Interviewer: The target is an HTH cro/C1-type domain-containing protein.

Target sequence: MMNKNSAIGSRWGEVRAELFTPEEIAESNLRVALIGELIKARQEKGITQKELEKMSGVKQPVIARMETGSTSPQLDTILKILAPLGKTLAVVPIAGK

Starting binder: SNYTIEELEEYPEEILEEIFEEYSIDELIEKLKDAFGGDVDLIYQFIFDTVQIAKSIKPKKTKKQELKLSVFIAFYKIVVN

Predicted starting complex, target first:
Amino acid sequence: MMNKNSAIGSRWGEVRAELFTPEEIAESNLRVALIGELIKARQEKGITQKELEKMSGVKQPVIARMETGSTSPQLDTILKILAPLGKTLAVVPIAGK
Amino acid sequence: SNYTIEELEEYPEEILEEIFEEYSIDELIEKLKDAFGGDVDLIYQFIFDTVQIAKSIKPKKTKKQELKLSVFIAFYKIVVN
């Protein structure tokens, strides 16, 4: 068994390819891109999830579960949370198409 | 106190929920920085994928299930203490 305690970060790409299908990886990458940008935007503004609740009207436990990946939020929930962060969603072309 | 390997295998989602109640996403990112060289994008990818792993751990002795458990144990050891 490979040493996972100190080296997991450097090998994570290899490990995830063994654990997940290409479809699961693609879905994970999209969710990570979206929610990761939400987390970064919240951190850059220096606000907590509780403060974001006040600004968005979305309950803090819902925000917390979304940010950990525990739930798949509906589109309108995502938009409510992004708006006070100055962000929105757009449909973009796939590169090379 | 800390959970045993058997408990991590049997109750992965419950233990993960307790971790998320105790630690914010911001705290989890900080705890994982050393293991991932400070790459926040990679850290979040690992956290998200670990949640999916915890949802799919079964008490079967296949190579895939053993690898899932090993990842979850590594996550647990880094984040808890």

All structures and binding effects here are predictions, not measurements, and may be mistaken.

What happens with binder mutations V51→D and L67→F?

Designer: V51 rests against target G69, and L67 against target V15, E18 and L19. Predicted affinity decreases sharply, so the starting design remains our reference. The variant has no reliable pose, leaving a buried charge or an oversized ring as guesses at the cause.

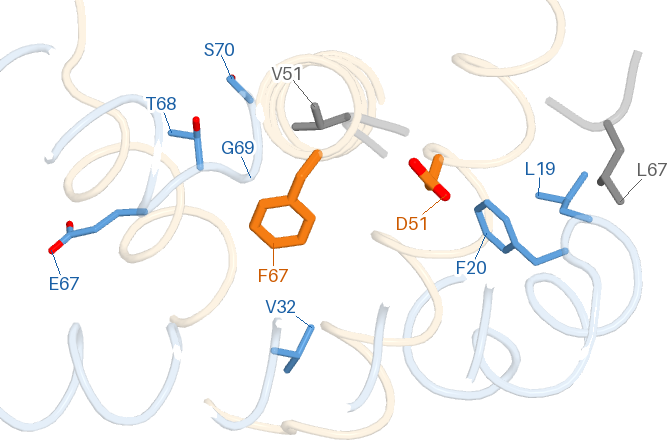
V51→D and L67→F overlaid on the starting pose near target L19, F20, V32 and E67 to S70, with old side chains gray, new ones orange and target residues blue. In every panel, a dashed line is a polar contact in that particular model; the description keeps to bonds found in a majority of the models.

Interviewer: What about I25→F with I29→V?

Designer: I25 touches target E67 and T68, while I29 grazes target I39 and Q43. There is a large decrease in predicted affinity. F25 adds target I39, V29 has no lasting contact, and binder D41 loses its salt bridge to target K40. The ring may fit poorly despite reaching further.

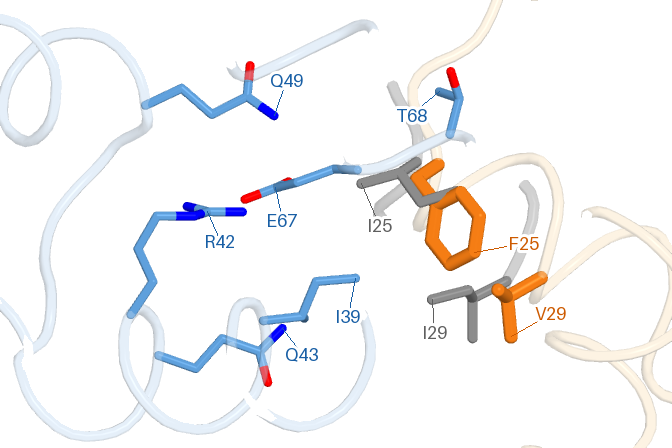
I25→F and I29→V beside target I39, R42, Q43, Q49, E67 and T68.

Interviewer: And I25→G with F48→E?

Designer: I25 meets target E67 and T68; F48 lies against target R31, V32 and G69. Predicted affinity decreases steeply. G25 loses contact, while E48 touches target S28 and V32 and forms a salt bridge with R31. That pairing probably cannot repay the lost hydrophobic surface.

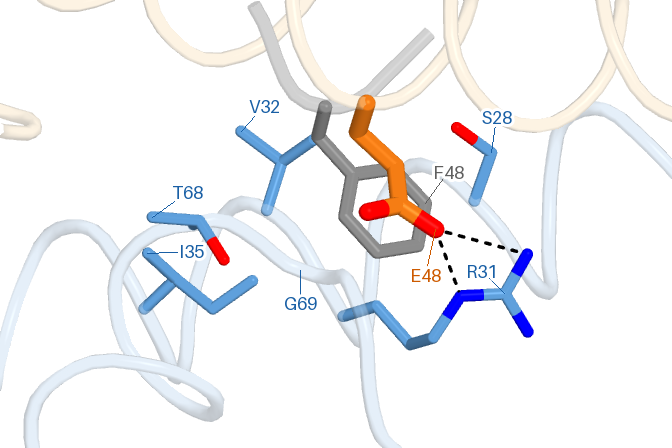
F48→E among target S28, R31, V32, I35, T68 and G69.

Interviewer: How do I25→A and F36→K fare?

Designer: Besides shortening I25 at target E67 and T68, this replaces a ring touching target I8, G9 and W12. Predicted affinity decreases greatly. No dependable pose emerges, though removing nonpolar bulk from separate patches is a plausible cause.

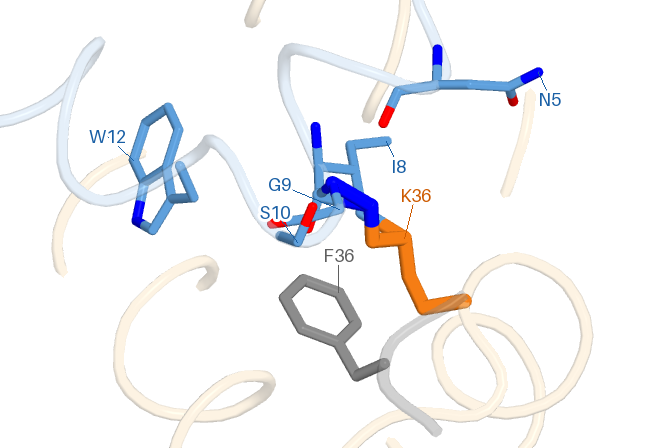
F36→K with target N5, I8, G9, S10 and W12.

Interviewer: What does the binder's F20→L do alone?

Designer: Binder F20 leans on target T68. Predicted affinity increases, and this variant becomes the reference. L20 keeps that contact, and binder I53 gains target W12, though binder Q45 and Q52 lose some packing. The smaller side chain may let the helices settle better.

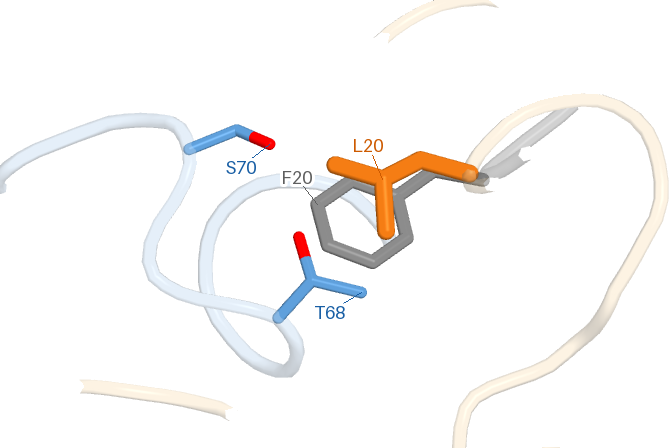
Binder F20→L near target T68 and S70.

Interviewer: From there, what about F46→Y and V51→I?

Designer: F46 contacts target I8 and W12; V51 now only skims target T68, G69 and S70. Predicted affinity decreases sharply. I51 reaches T68, but Y46 loses I8, and hydrogen bonds from binder Q45 and Q52 disappear. Either the hydroxyl or the added bulk at 51 could disturb the fit.

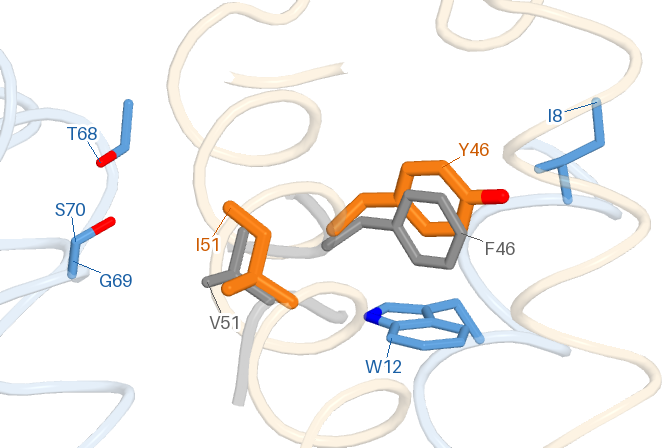
F46→Y and V51→I with target I8, W12, T68, G69 and S70.

Interviewer: And I25→V with Q52→M?

Designer: In this reference, I25 touches target T68, and Q52 hydrogen-bonds to the backbone of target G69. Predicted affinity decreases. V25 moves to target I39 and E67, M52 meets target F20, and binder Y44 loses contacts. Methionine cannot keep the hydrogen bond, but the shorter valine could equally be responsible.

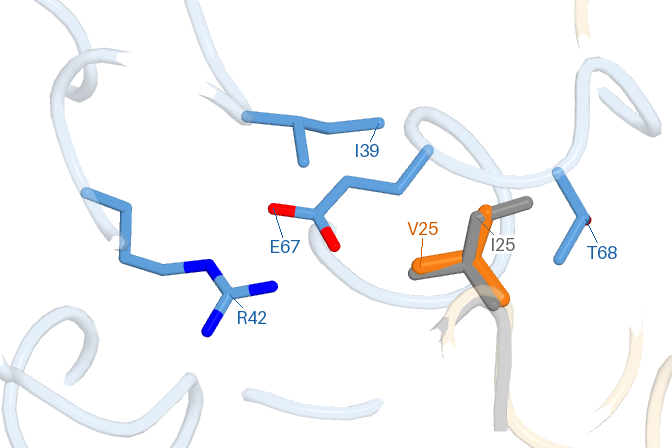
I25→V beside target I39, R42, E67 and T68.

Interviewer: What follows from Q45→M and I53→V?

Designer: Q45 hydrogen-bonds to target W12 and touches R16; I53 sits against target W12, L19 and F20. The result is a decrease in predicted affinity. M45 keeps its neighbors without the hydrogen bond, and V53 scarcely reaches L19 and F20. Either loss might matter.

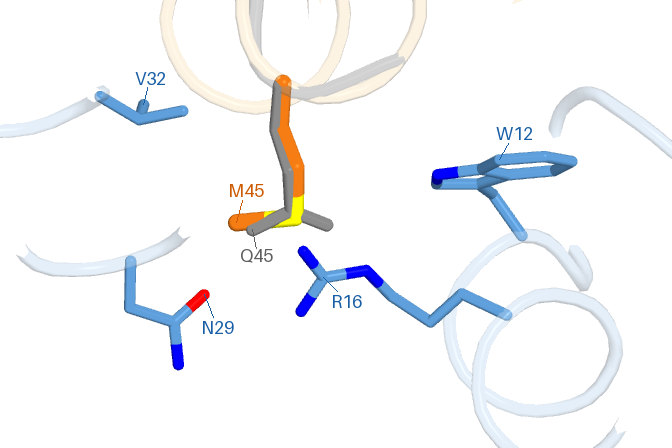
Q45→M among target W12, R16, N29 and V32.

Interviewer: How about K64→W with A74→I?

Designer: K64 touches target L19 and hydrogen-bonds to its backbone, while A74 brushes target I8. Predicted affinity decreases. W64 bonds to the target E18 backbone instead, and I74 meets I8. Binder F36 and Q45 lose contacts with target W12, suggesting that the added bulk unsettles that patch.

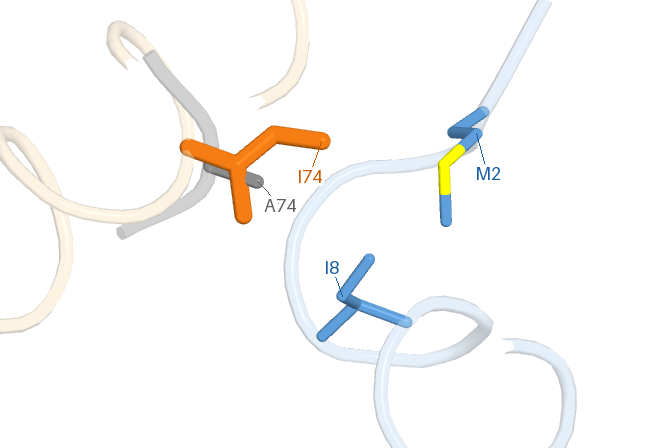
A74→I near target M2 and I8.

Interviewer: And Q52→H with L67→P?

Designer: Q52 bonds to the target G69 backbone, and L67 covers target V15, E18 and L19. Here predicted affinity decreases. H52 touches target F20 and hydrogen-bonds to E24, but P67 only grazes L19. Proline probably costs packing and may distort its helix.

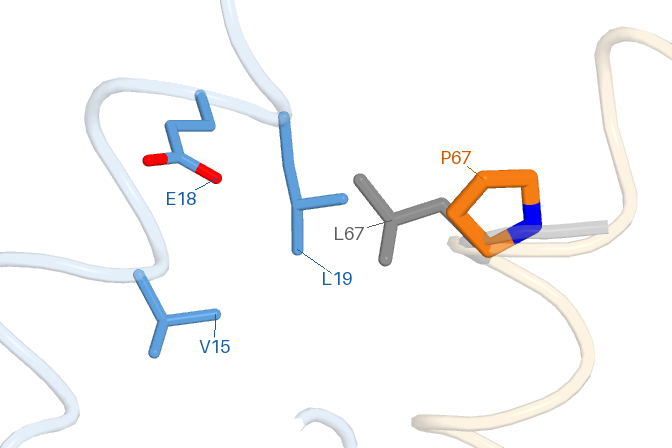
L67→P facing target V15, E18 and L19.

Interviewer: What happens with I25→V and F48→D?

Designer: I25 contacts target T68, and F48 target R31, V32 and G69. Predicted affinity decreases by a wide margin. The pose shifts, V25 loses steady contact, and binder Y44 loses packing. D48 hydrogen-bonds to target S28 and pairs with R31, but again a salt bridge seems unable to offset the hydrophobic losses.

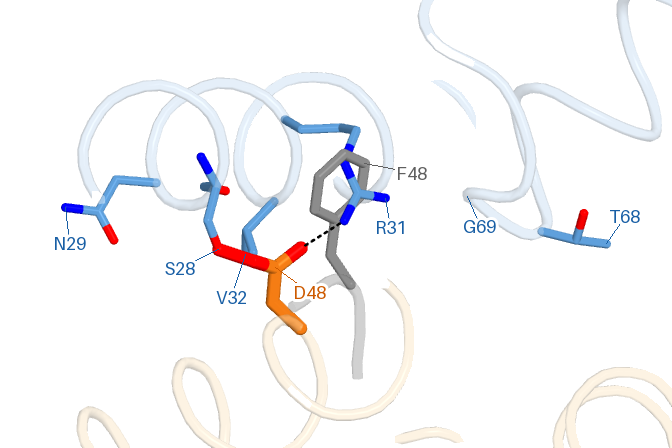
F48→D among target S28, N29, R31, V32, T68 and G69.

Interviewer: What about L20→F with V40→D?

Designer: L20 touches target T68, while V40 has no persistent partner on the target. Predicted affinity decreases. The restored ring still meets T68, and D40 makes no stable contact. This fits the earlier preference for leucine, although the aspartate may contribute.

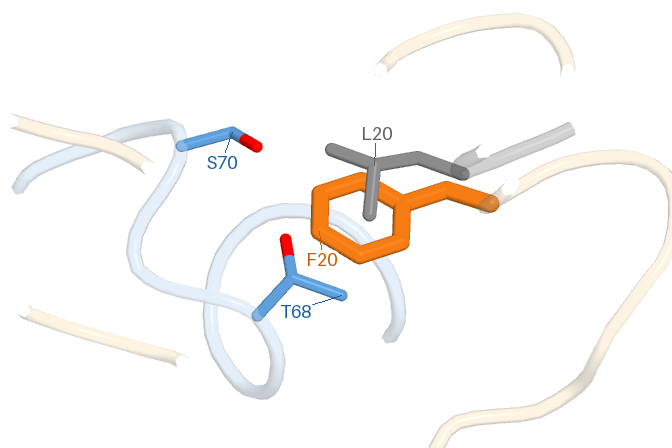
Binder L20→F near target T68 and S70.

Interviewer: And I25→L with Q45→M?

Designer: I25 rests on target T68; Q45 bonds to target W12 and touches R16. A large decrease in predicted affinity follows. L25 trades T68 for target I39, M45 packs without the hydrogen bond, and binder F36 loses W12. Isoleucine's particular shape may matter, but its effect is not isolated.

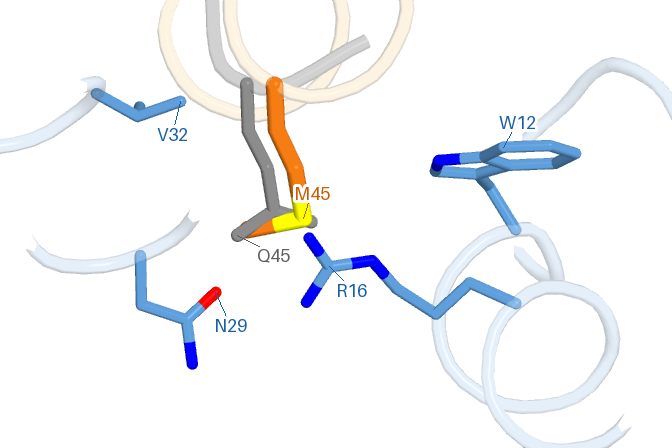
Q45→M with target W12, R16, N29 and V32.

Interviewer: How do S24→D and D41→N fare?

Designer: S24 sits in a loop without steady target contact, and D41 forms a salt bridge with target K40. Predicted affinity increases, so both mutations enter the reference. D24 still has no regular partner, and N41 gives up the bridge, merely brushing target V32. The contacts do not explain this gain.

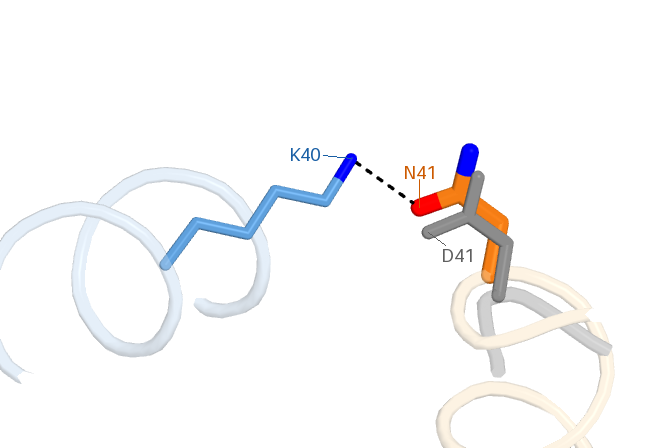
D41→N beside target K40.

Interviewer: What do I29→T and Q52→E do?

Designer: I29 skims target I39 and Q43, and Q52 bonds to the target G69 backbone. Predicted affinity increases, making this the reference. T29 has no lasting contact, and E52 lies against target F20. Binder Q45 gains a hydrogen bond to target R16 and contact with V32, while binder I47 reaches target T68. This rearrangement may outweigh the lost G69 bond and some lost contacts of binder Y44.

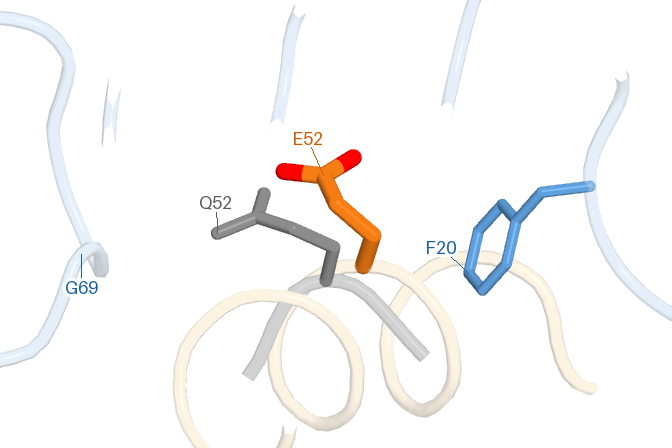
Q52→E with target F20 and G69.

Interviewer: And K64→H with A74→K?

Designer: K64 touches target L19, and A74 now sits against target I8. Predicted affinity decreases. Both replacements keep those partners, but binder K68 loses L19. Placing a charge beside nonpolar I8 may be unfavorable, though the histidine could also be at fault.

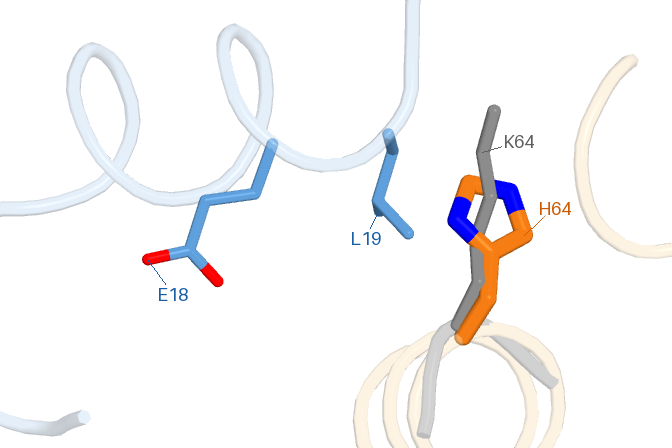
K64→H near target E18 and L19.

Interviewer: What about V51→T with V71→I?

Designer: V51 lightly contacts target T68, G69 and S70; V71 meets target W12. The pair decreases predicted affinity. T51 stays marginal, I71 adds target V15, and binder Q45 loses its hydrogen bond to target R16. Polarity at 51 or crowding at 71 might cancel the extra packing.

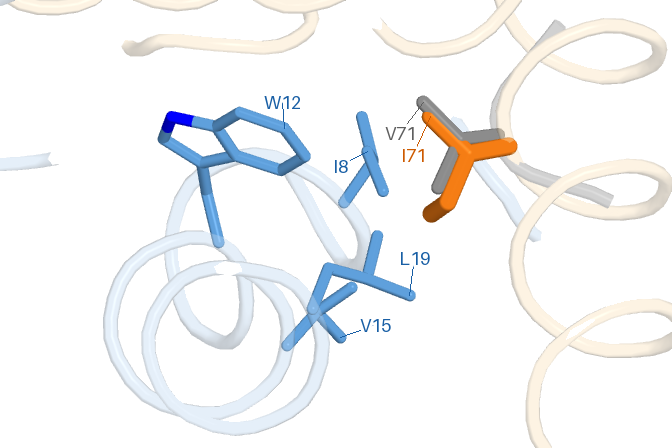
V71→I among target I8, W12, V15 and L19.

Interviewer: And D24→N with D49→E?

Designer: D24 now grazes target Q49. Binder D49 touches target W12 and F20, forms a salt bridge with R16 and hydrogen-bonds to S28. Predicted affinity is essentially unchanged, and the reference stays. N24 remains peripheral and E49 preserves those interactions, suggesting room for either acid.

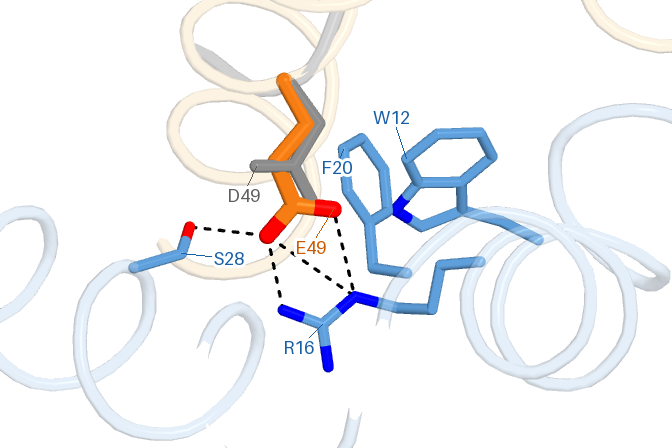
Binder D49→E with target W12, R16, F20 and S28.

Interviewer: Which design comes out best overall?

Designer: The one carrying F20→L, S24→D, I29→T, D41→N and Q52→E. Its predicted affinity increases greatly over the start, and its interface is modelled with confidence.

Final binder: SNYTIEELEEYPEEILEEILEEYDIDELTEKLKDAFGGDVNLIYQFIFDTVEIAKSIKPKKTKKQELKLSVFIAFYKIVVN

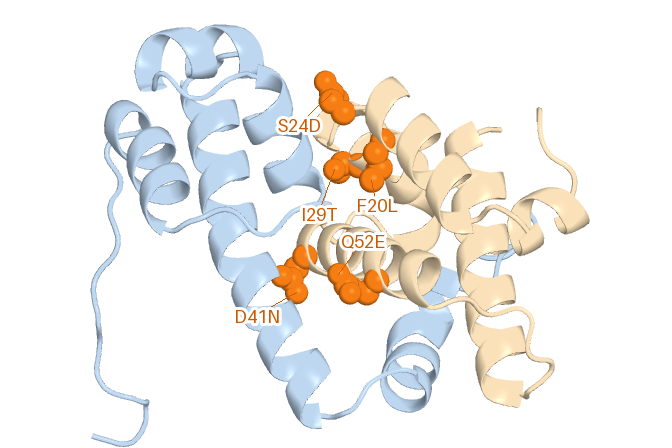
The final complex, with the target pale blue, the binder pale orange and side chains that differ from the start as orange spheres.

Interviewer: What does this target want from a binder?

Designer: The predictions favor broad hydrophobic contact. Binder F36, F46 and V71 gather around target W12, while binder I53 and L67 cover target L19. Binder Y44 and F48 lay aromatic rings along the target helix spanning R31 to I39. Beside target T68, they favor isoleucine at binder position 25 and leucine over phenylalanine at 20. Only that leucine's effect is isolated, so the other preferences are inferences.

Among polar binder residues, they favor an acid at 49 for target R16 and S28, and glutamine at 45 for R16. Binder D26 pairs with target R42 and Q43, though it is never varied. On the binder, D24 with N41 and T29 with E52 are favored as pairs.

The predictions argue against variants that put charges at binder 36 or 48, proline at 67, or larger side chains at 51, 71 and 74. A new salt bridge or extra contact does not ensure higher predicted affinity, especially when existing packing is lost.